Designing a minibinder for hydrogenase maturation protease

Our target is hydrogenase maturation protease from Prochlorothrix hollandica: MGKTLGKTLIIGYGNTLRQDDGVGYGMAETVAEWGLPGVTCRSVHQLTPDLALLLVEVEQVIFIDVFRWQGEPGDRPSYRVEPVAVGGTRNPVGHSCNPRSILALGRSLFGATCTATWLLIPGQDFGFGETLSPLTIAAQAEALAYLNAILIPDAPS

Our starting binder is: HPLTLAEREREVFELLPRAYREAAKIYGVEDPEEVERELERLIREQRARLLEIAREPDAVERARRTIQLAAAALRAR

Backbone model:
Amino acid sequence: MGKTLGKTLIIGYGNTLRQDDGVGYGMAETVAEWGLPGVTCRSVHQLTPDLALLLVEVEQVIFIDVFRWQGEPGDRPSYRVEPVAVGGTRNPVGHSCNPRSILALGRSLFGATCTATWLLIPGQDFGFGETLSPLTIAAQAEALAYLNAILIPDAPS
Amino acid sequence: HPLTLAEREREVFELLPRAYREAAKIYGVEDPEEVERELERLIREQRARLLEIAREPDAVERARRTIQLAAAALRAR
Repeated sequence: MGKTLGKTLIIGYGNTLRQDDGVGYGMAETVAEWGLPGVTCRSVHQLTPDLALLLVEVEQVIFIDVFRWQGEPGDRPSYRVEPVAVGGTRNPVGHSCNPRSILALGRSLFGATCTATWLLIPGQDFGFGETLSPLTIAAQAEALAYLNAILIPDAPS
Repeated sequence: HPLTLAEREREVFELLPRAYREAAKIYGVEDPEEVERELERLIREQRARLLEIAREPDAVERARRTIQLAAAALRAR
């Protein structure tokens, strides 16, 4: 039995013109360059409901985004991996599309059954520009190693 | 067997209401009467575009464009 029986979808999102806010977008581009069989990647500047269509053919989706790090200088934050809850509430402050929305829509319209995970990268700088901060670069490297480890088939399984 | 144009049109016009109602939840449109009224208006006003989407031979792309049309209508609110 092969290690990658099901398909994995990577959706990296964020504004590449706002420094660390572009890390998710860029990571999805990097993973796409790995050329892994059974892995499909999408880099987008923002999530849109039509992405829900992609969930039908996969066993898991990994959403890659930034979170604002507000810790002390000298702290070394790392990436976070969190499940996306299907039964989450709608965002009460606005009409924005998020991973919970995409998952719910895929289930409702197309019967999608994939698991969904957030991969969250700490960000510090959000000014105009395309350059990632050193903090985000380091966390990105660790998160890319994590993705490499989970996306490469495990020989025993 | 390949779908006829009429069958593709039926597919698009059946998907659009479902997509719109689900997307309305995402964008915070909670009044059911408003959802149905605006959906009826969308279908009427965008009928030509929906028929154009139906001419797309690829089923996945027809679905994508249909969802995009519904979402765009809700974002413009």

All the structures and binding outcomes here are computed predictions, and none has been measured.

Step 1. Engineered into the starting binder, our first template, the Val60 to Phe mutation is predicted to loosen binding greatly. Val60, on helix 3, only grazes the target's Leu53, and with Phe the complex can no longer be modelled reliably. There may be no room for a ring here.

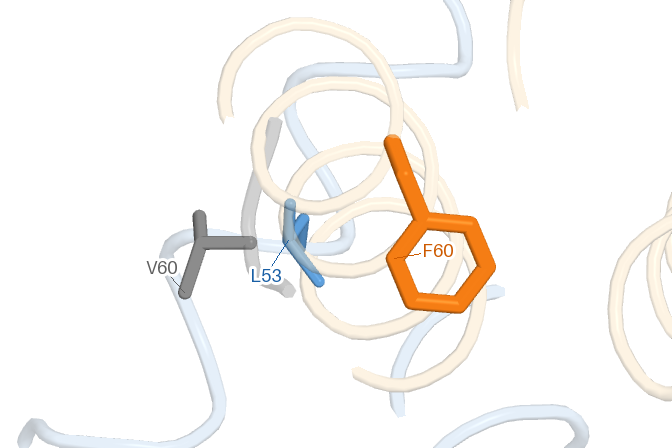
Val60 to Phe, overlaid on the earlier pose near Leu53, with the old side chain gray, the new one orange and target residues blue. The close-ups each come from a single predicted structure, whose polar contacts are dashed; the text follows the consensus of the predictions, so the two can differ.

Step 2. The predicted affinity conferred by Ala23 to Ile far exceeds the template's. On helix 1, Ala23 hardly reaches the target's Leu105, whereas Ile rests against both Leu105 and Pro49, probably filling a hydrophobic gap. The binder's Leu15 and Tyr27 also pick up the target's Phe110 and Ser96, respectively, although its Ile67 lets go of Leu109. This becomes our template.

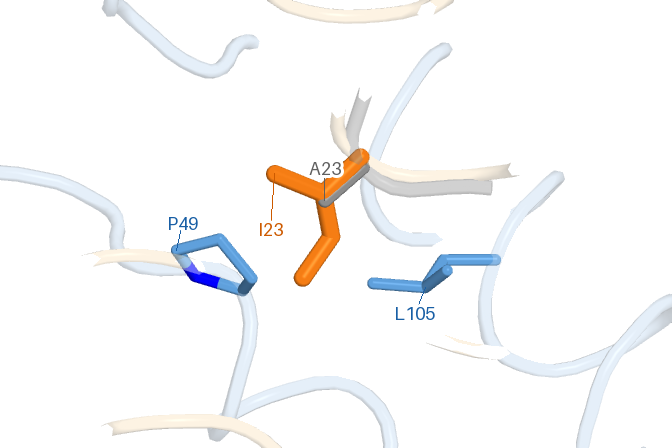
Ala23 to Ile, with the target's Pro49 and Leu105.

Step 3. With Glu22 to Arg, interaction with the target is expected to be strongly disfavoured. Glu22, on helix 1, lies against the target's Leu105 and Ser108. Arg trades Leu105 for Leu109 and hydrogen-bonds to Ser108. That hardly explains such a loss, so the reversed charge may be responsible. We keep Glu.

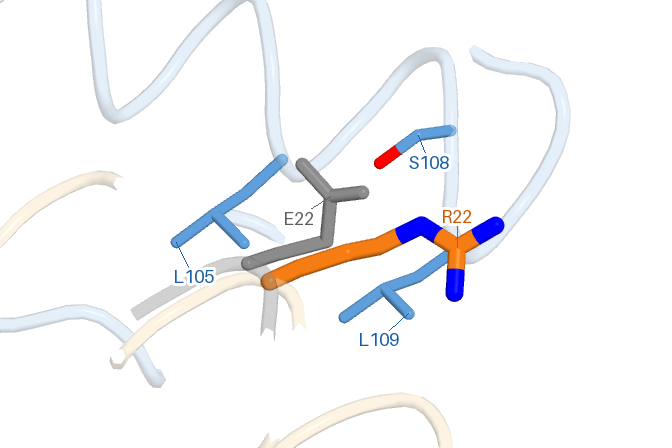
Glu22 to Arg, with the target's Leu105, Ser108 and Leu109.

Step 4. Now take Arg75 to Gln, which leaves predicted affinity about as it is. Arg75, at the end of helix 3, leans on the target's His95, and the shorter Gln just brushes it. That contact seems to matter little, and the template stays.

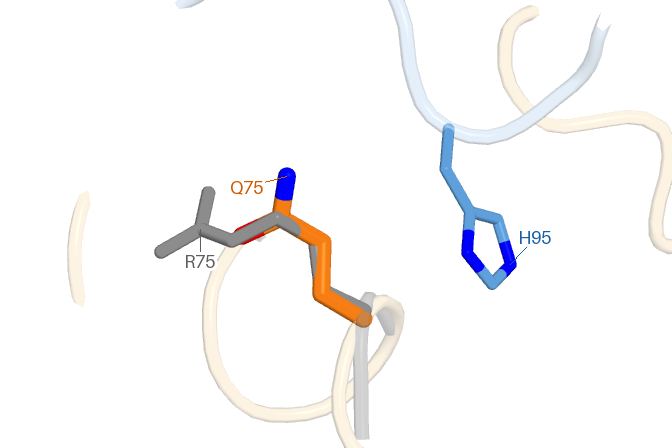
Arg75 to Gln, with the target's His95.

Step 5. When you put Tyr27 to Arg and Leu74 to Tyr into the binder, predicted affinity falls steeply. Tyr27, on helix 1, sits against His95 and Ser96 in a target loop, while Leu74, on helix 3, skims His95. The variant finds no reliable placement, and we cannot divide the blame. We keep neither mutation.

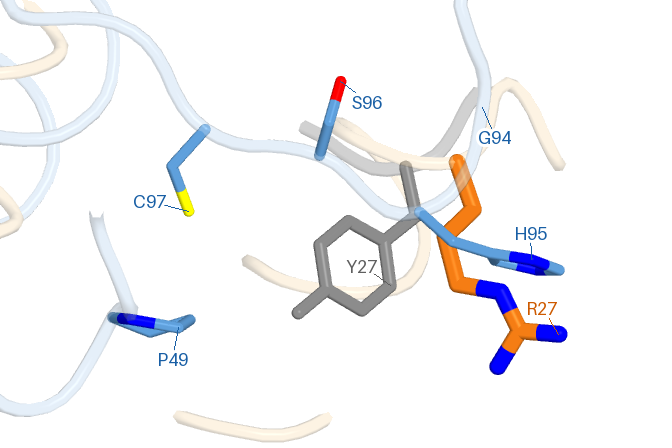
Tyr27 to Arg, overlaid on the earlier pose, with the target's Pro49 and Gly94 through Cys97.

Step 6. Engineered into the template together, Ile23 to Met and Tyr27 to Met loosen modelled binding. Met23 keeps the target's Leu105 but exchanges Pro49 for Val93, and Met27 leaves His95 and Ser96 for Val93 too. The binder's Ile26 gains Asn91, Val93 and Ala104, but its Leu15 loses Phe110 and its Arg18 loses a hydrogen bond to the Ser108 backbone. The new contacts apparently don't replace the old, so the template stands.

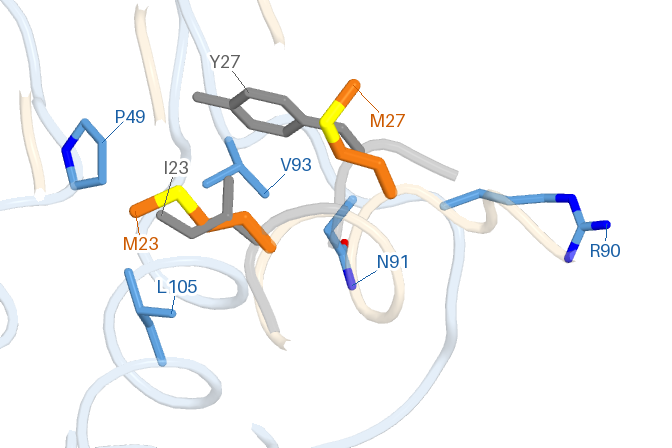
Ile23 to Met and Tyr27 to Met, with the old binder overlaid on the new pose, near the target's Pro49, Val93 and Leu105.

Step 7. The predicted affinity conferred by Tyr27 to Met alone trails the template's by a long way. Met gives up the target's His95 and Ser96 for glancing contact with Val93 and Gly94, suggesting that a flexible chain cannot replace the broad ring. Met23 seems to have cushioned this loss in the previous step. We keep Tyr.

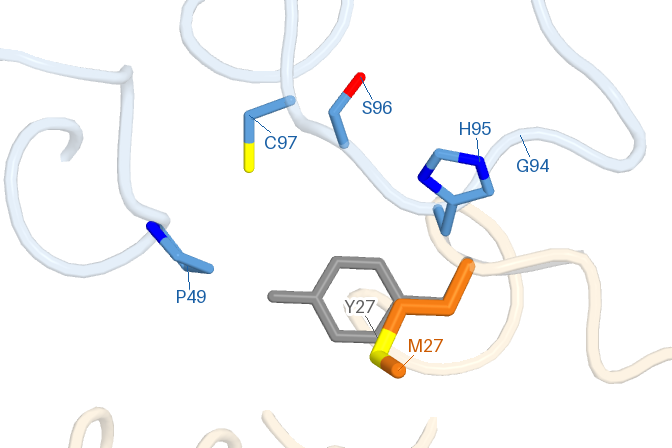
Tyr27 to Met, with the target's Pro49 and Gly94 through Cys97.

Step 8. With Glu22 to Asn and Tyr27 to Gln, the interaction is predicted to be heavily disfavoured. Asn22 hydrogen-bonds to the target's Ser108 but loses Leu105, and Gln27 finds no lasting partner. The binder shifts, parting its Leu15 from Phe110 and breaking the salt bridge between its Glu30 and the target's Arg90. Either mutation could be responsible, and we drop both.

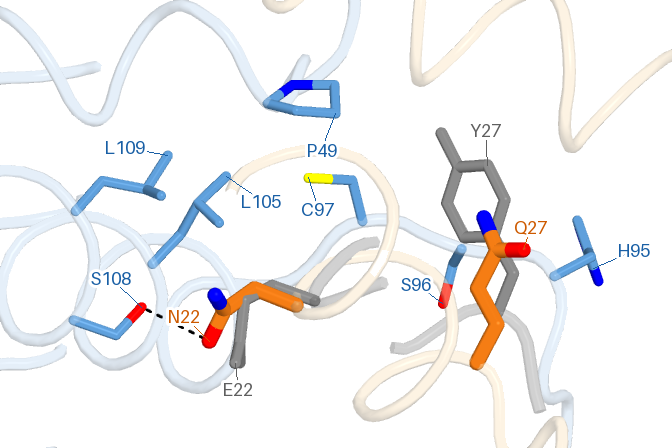
Glu22 to Asn and Tyr27 to Gln, with target residues including His95, Ser96, Leu105 and Ser108.

Step 9. Next is Ile23 to Gln, which greatly weakens computed affinity. Gln reaches the same target residues as Ile, Pro49 and Leu105, though the binder's Tyr27 slips off Ser96. Reach is apparently not enough: a polar amide is probably costly to bury between nonpolar neighbours. Ile stays.

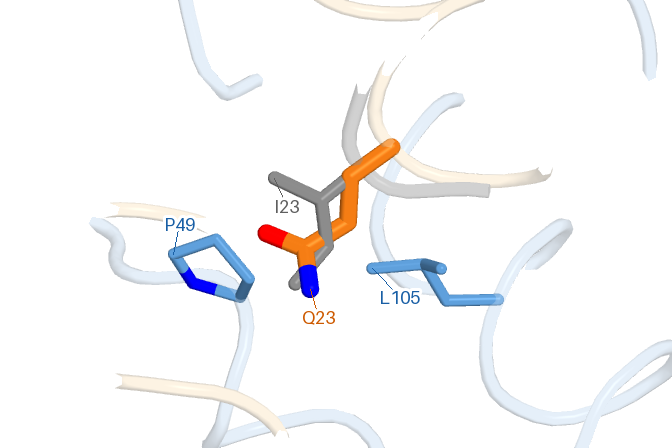
Ile23 to Gln, with the target's Pro49 and Leu105.

Step 10. When you put Arg64 to His into helix 3, predicted affinity drops sharply. Arg64 forms a salt bridge with the target's Asp50. His still touches Asp50 and hydrogen-bonds to it, but is shorter and mostly neutral, so the lost charge pairing is a likely cause. The binder's Tyr27 also loses Ser96. We keep Arg.

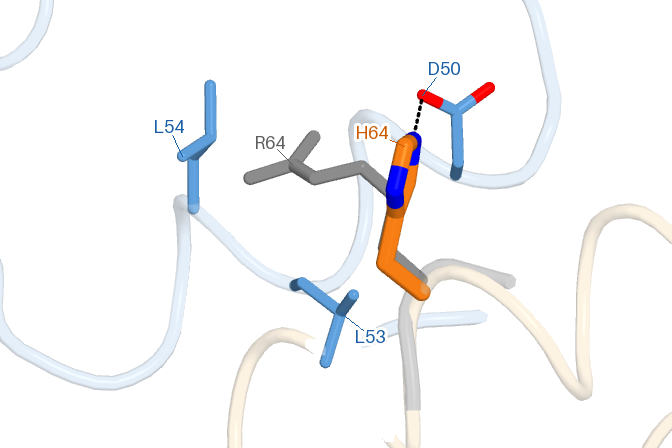
Arg64 to His, with the target's Asp50, Leu53 and Leu54.

Step 11. Engineered into the template, Arg18 to Ala and Glu22 to Arg are predicted to loosen binding severely. Arg18, on helix 1, lies along the target's Leu109 and hydrogen-bonds to the backbone of Ser108 and Leu109. Ala leaves only a faint touch on Leu109. Arg22 contacts Leu105, Ser108 and Leu109, bonding to Ser108, while the binder's Ile23 loses Leu105. Arg22 was already costly alone, so we can't judge Ala18 separately. Neither is kept.

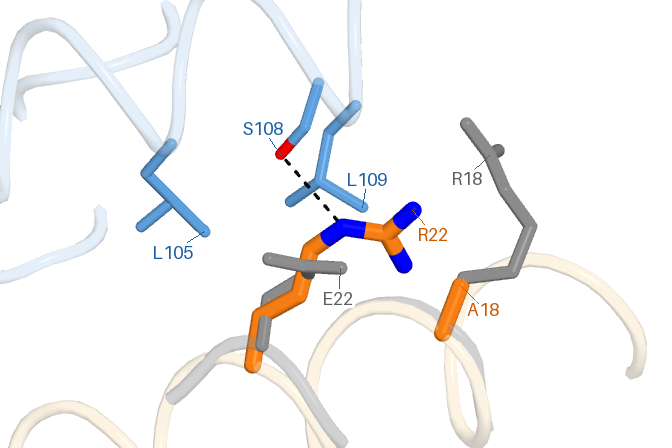
Arg18 to Ala and Glu22 to Arg, with the target's Leu105, Ser108 and Leu109.

Step 12. The modelled affinity conferred by Glu22 to Lys falls far short of the template's. Lys keeps the target's Leu105 and Ser108 and adds Leu109, so lost contact is no explanation. Taken with Arg, this suggests that positive charge is unwelcome here. Glu stays.

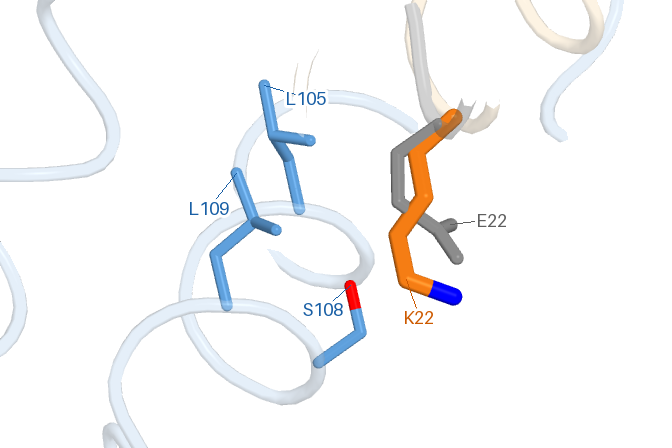
Glu22 to Lys, with the target's Leu105, Ser108 and Leu109.

Step 13. With Tyr27 to Thr and Ala63 to Tyr, the interaction is expected to be much less favourable. Little Thr27 leaves the target's His95 and Ser96 and merely grazes Pro92. On helix 3, Tyr63 adds Phe110 to the Leu53 contact that Ala made. The binder's Glu22 gains Leu109, but its Leu15 loses Phe110 and its Arg18 loses the bond to Ser108. This pair doesn't separate the effects, and we keep neither.

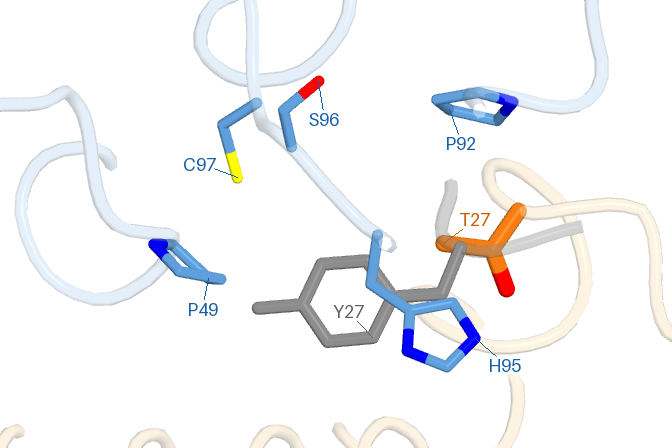
Tyr27 to Thr, with the target's Pro49, Pro92, His95, Ser96 and Cys97.

Step 14. Consider Arg18 to Ile, which substantially weakens predicted affinity. Ile has no side-chain donors for the backbone of the target's Ser108 and Leu109, and it scarcely reaches Leu109. The binder's Glu22 gains Leu109, while its Leu15 loses Phe110. Arg's length and hydrogen bonds probably anchor this end of the interface, so it stays.

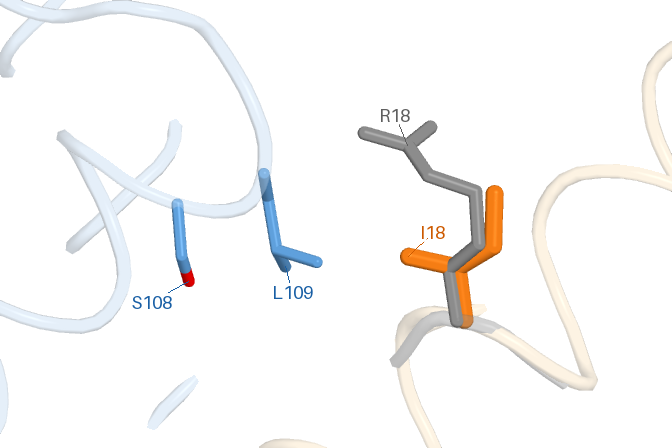
Arg18 to Ile, with the target's Ser108 and Leu109.

Step 15. When you put Arg18 to Leu and Ile67 to Met into the binder, computed affinity falls. Leu18 also forfeits the backbone hydrogen bonds and only skims the target's Leu109. On helix 3, Met67 keeps Ile's contacts with Pro49, Asp50 and Phe110, but swaps Leu53 for Leu109. The previous step makes losing Arg18 the likelier cause, though it isn't isolated here. The template is unchanged.

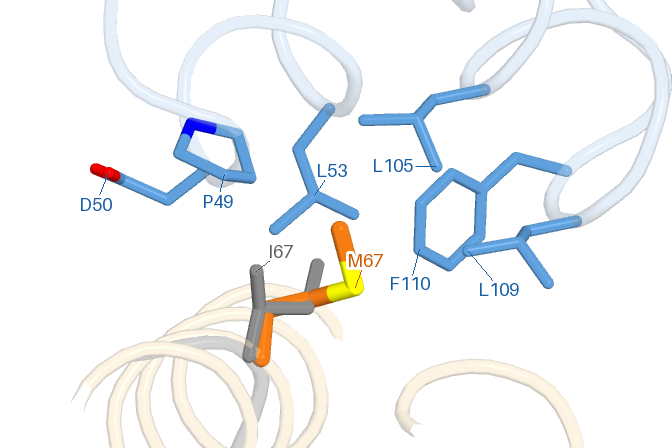
Ile67 to Met, with target residues including Pro49, Asp50, Leu53, Leu109 and Phe110.

Step 16. Engineered into the template, Ile26 to Val and Ile67 to Met are predicted to tighten binding. On helix 1, the smaller Val26 retains the target's Ser101 and Leu105. Met67 again swaps Leu53 for Leu109, which the binder's Glu22 now touches too. Flexible Met may fit this largely hydrophobic patch better, or Val may ease crowding, but neither is tested alone. Both go into our new template.

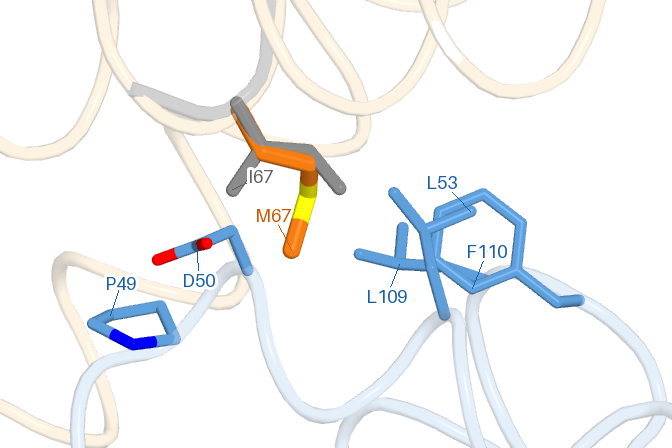
Ile67 to Met, with the target's Pro49, Asp50, Leu53, Leu109 and Phe110.

Step 17. The predicted affinity conferred by Lys25 to Arg roughly equals the template's. Both side chains are positive, and both only brush the target's Arg90 from helix 1, so this position looks peripheral. A salt bridge from the binder's Arg64 to Asp50 reappears without evident benefit. We keep Lys.

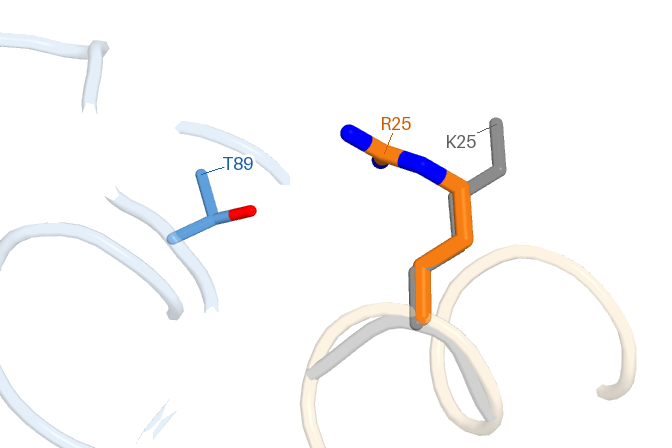
Lys25 to Arg, with the target's Thr89.

Step 18. With Ala63 to Tyr on its own, the interaction is predicted to be disfavoured. Tyr keeps the target's Leu53 and adds Phe110, but as in step 13, the binder's Leu15 loses Phe110 and its Arg18 loses the bond to the Ser108 backbone. The bulky ring may win its contact by displacing better ones. Ala stays.

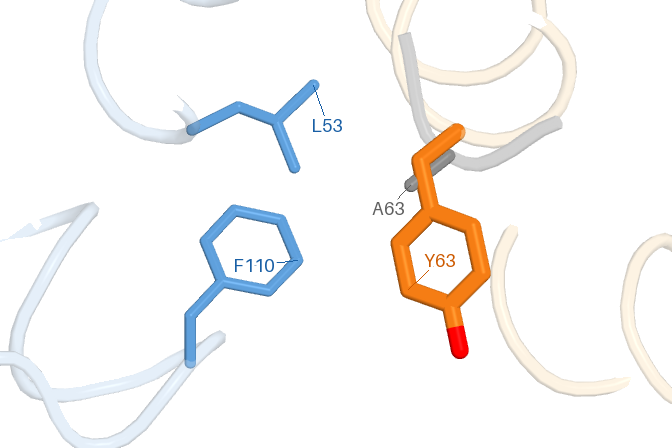
Ala63 to Tyr, with the target's Leu53 and Phe110.

Step 19. Take Leu15 to Ile, which greatly weakens modelled affinity. Leu15, on helix 1, rests against the target's Phe110, whereas Ile holds no stable contact, and the binder's Met67 gaining Leu53 doesn't compensate. Ile branches closer to the backbone, which probably keeps it from reaching the ring. We keep Leu.

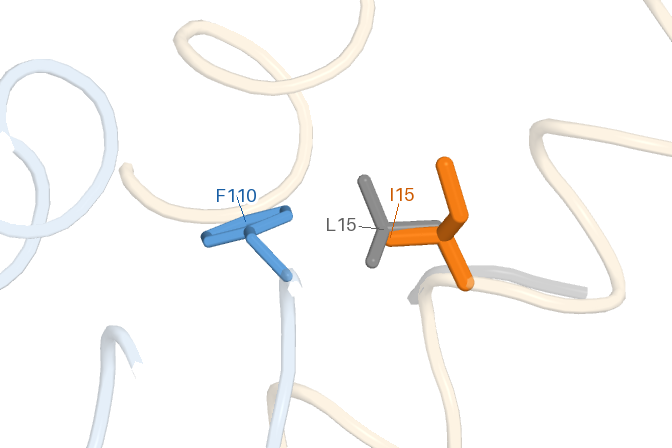
Leu15 to Ile, with the target's Phe110.

Our best design is therefore the template from step 16, carrying Ala23 to Ile, Ile26 to Val and Ile67 to Met. Its interface is modelled with confidence, and it is predicted to bind far better than the starting binder.

Its sequence is: HPLTLAEREREVFELLPRAYREIAKVYGVEDPEEVERELERLIREQRARLLEIAREPDAVERARRTMQLAAAALRAR

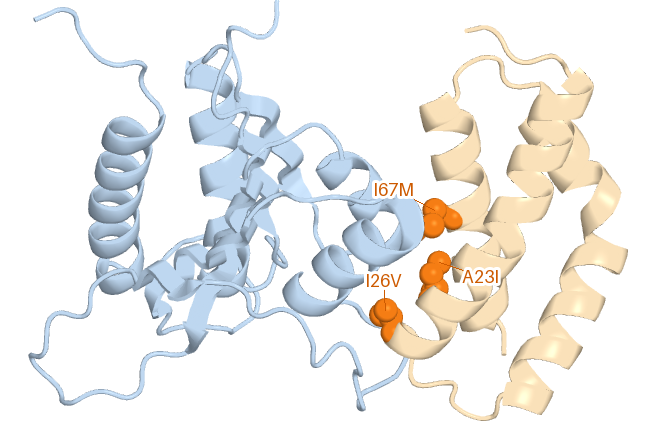
The final complex, with the target pale blue, the binder pale orange and the side chains that differ from the start as orange spheres.

So what does this target want? The predictions favour a hydrophobic centre contributed by helices 1 and 3. On the binder, that means Ile23 against the target's Pro49 and Leu105, Leu15 against Phe110, and the pairing of Val26, by Ser101 and Leu105, with Met67, across Pro49, Asp50, Leu109 and Phe110. Around that centre, they favour the binder's aromatic Tyr27 against Pro49, His95 and Ser96, its Arg18 bonding to the backbone of Ser108 and Leu109, its acidic Glu22 by Ser108, and its positive Arg64 by Asp50. The binder's Glu30 also pairs with Arg90, though we never vary it.

Binder positions 25 and 75 tolerate the conservative or polar replacements we try. The predictions argue against large rings at 60 and 63, positive charge at 22, a polar amide at 23, early branching at 15, and giving up Tyr27, Arg18 or Arg64. Throughout, they favour side chains that suit their neighbours and preserve the existing contacts over those that simply touch more of the target.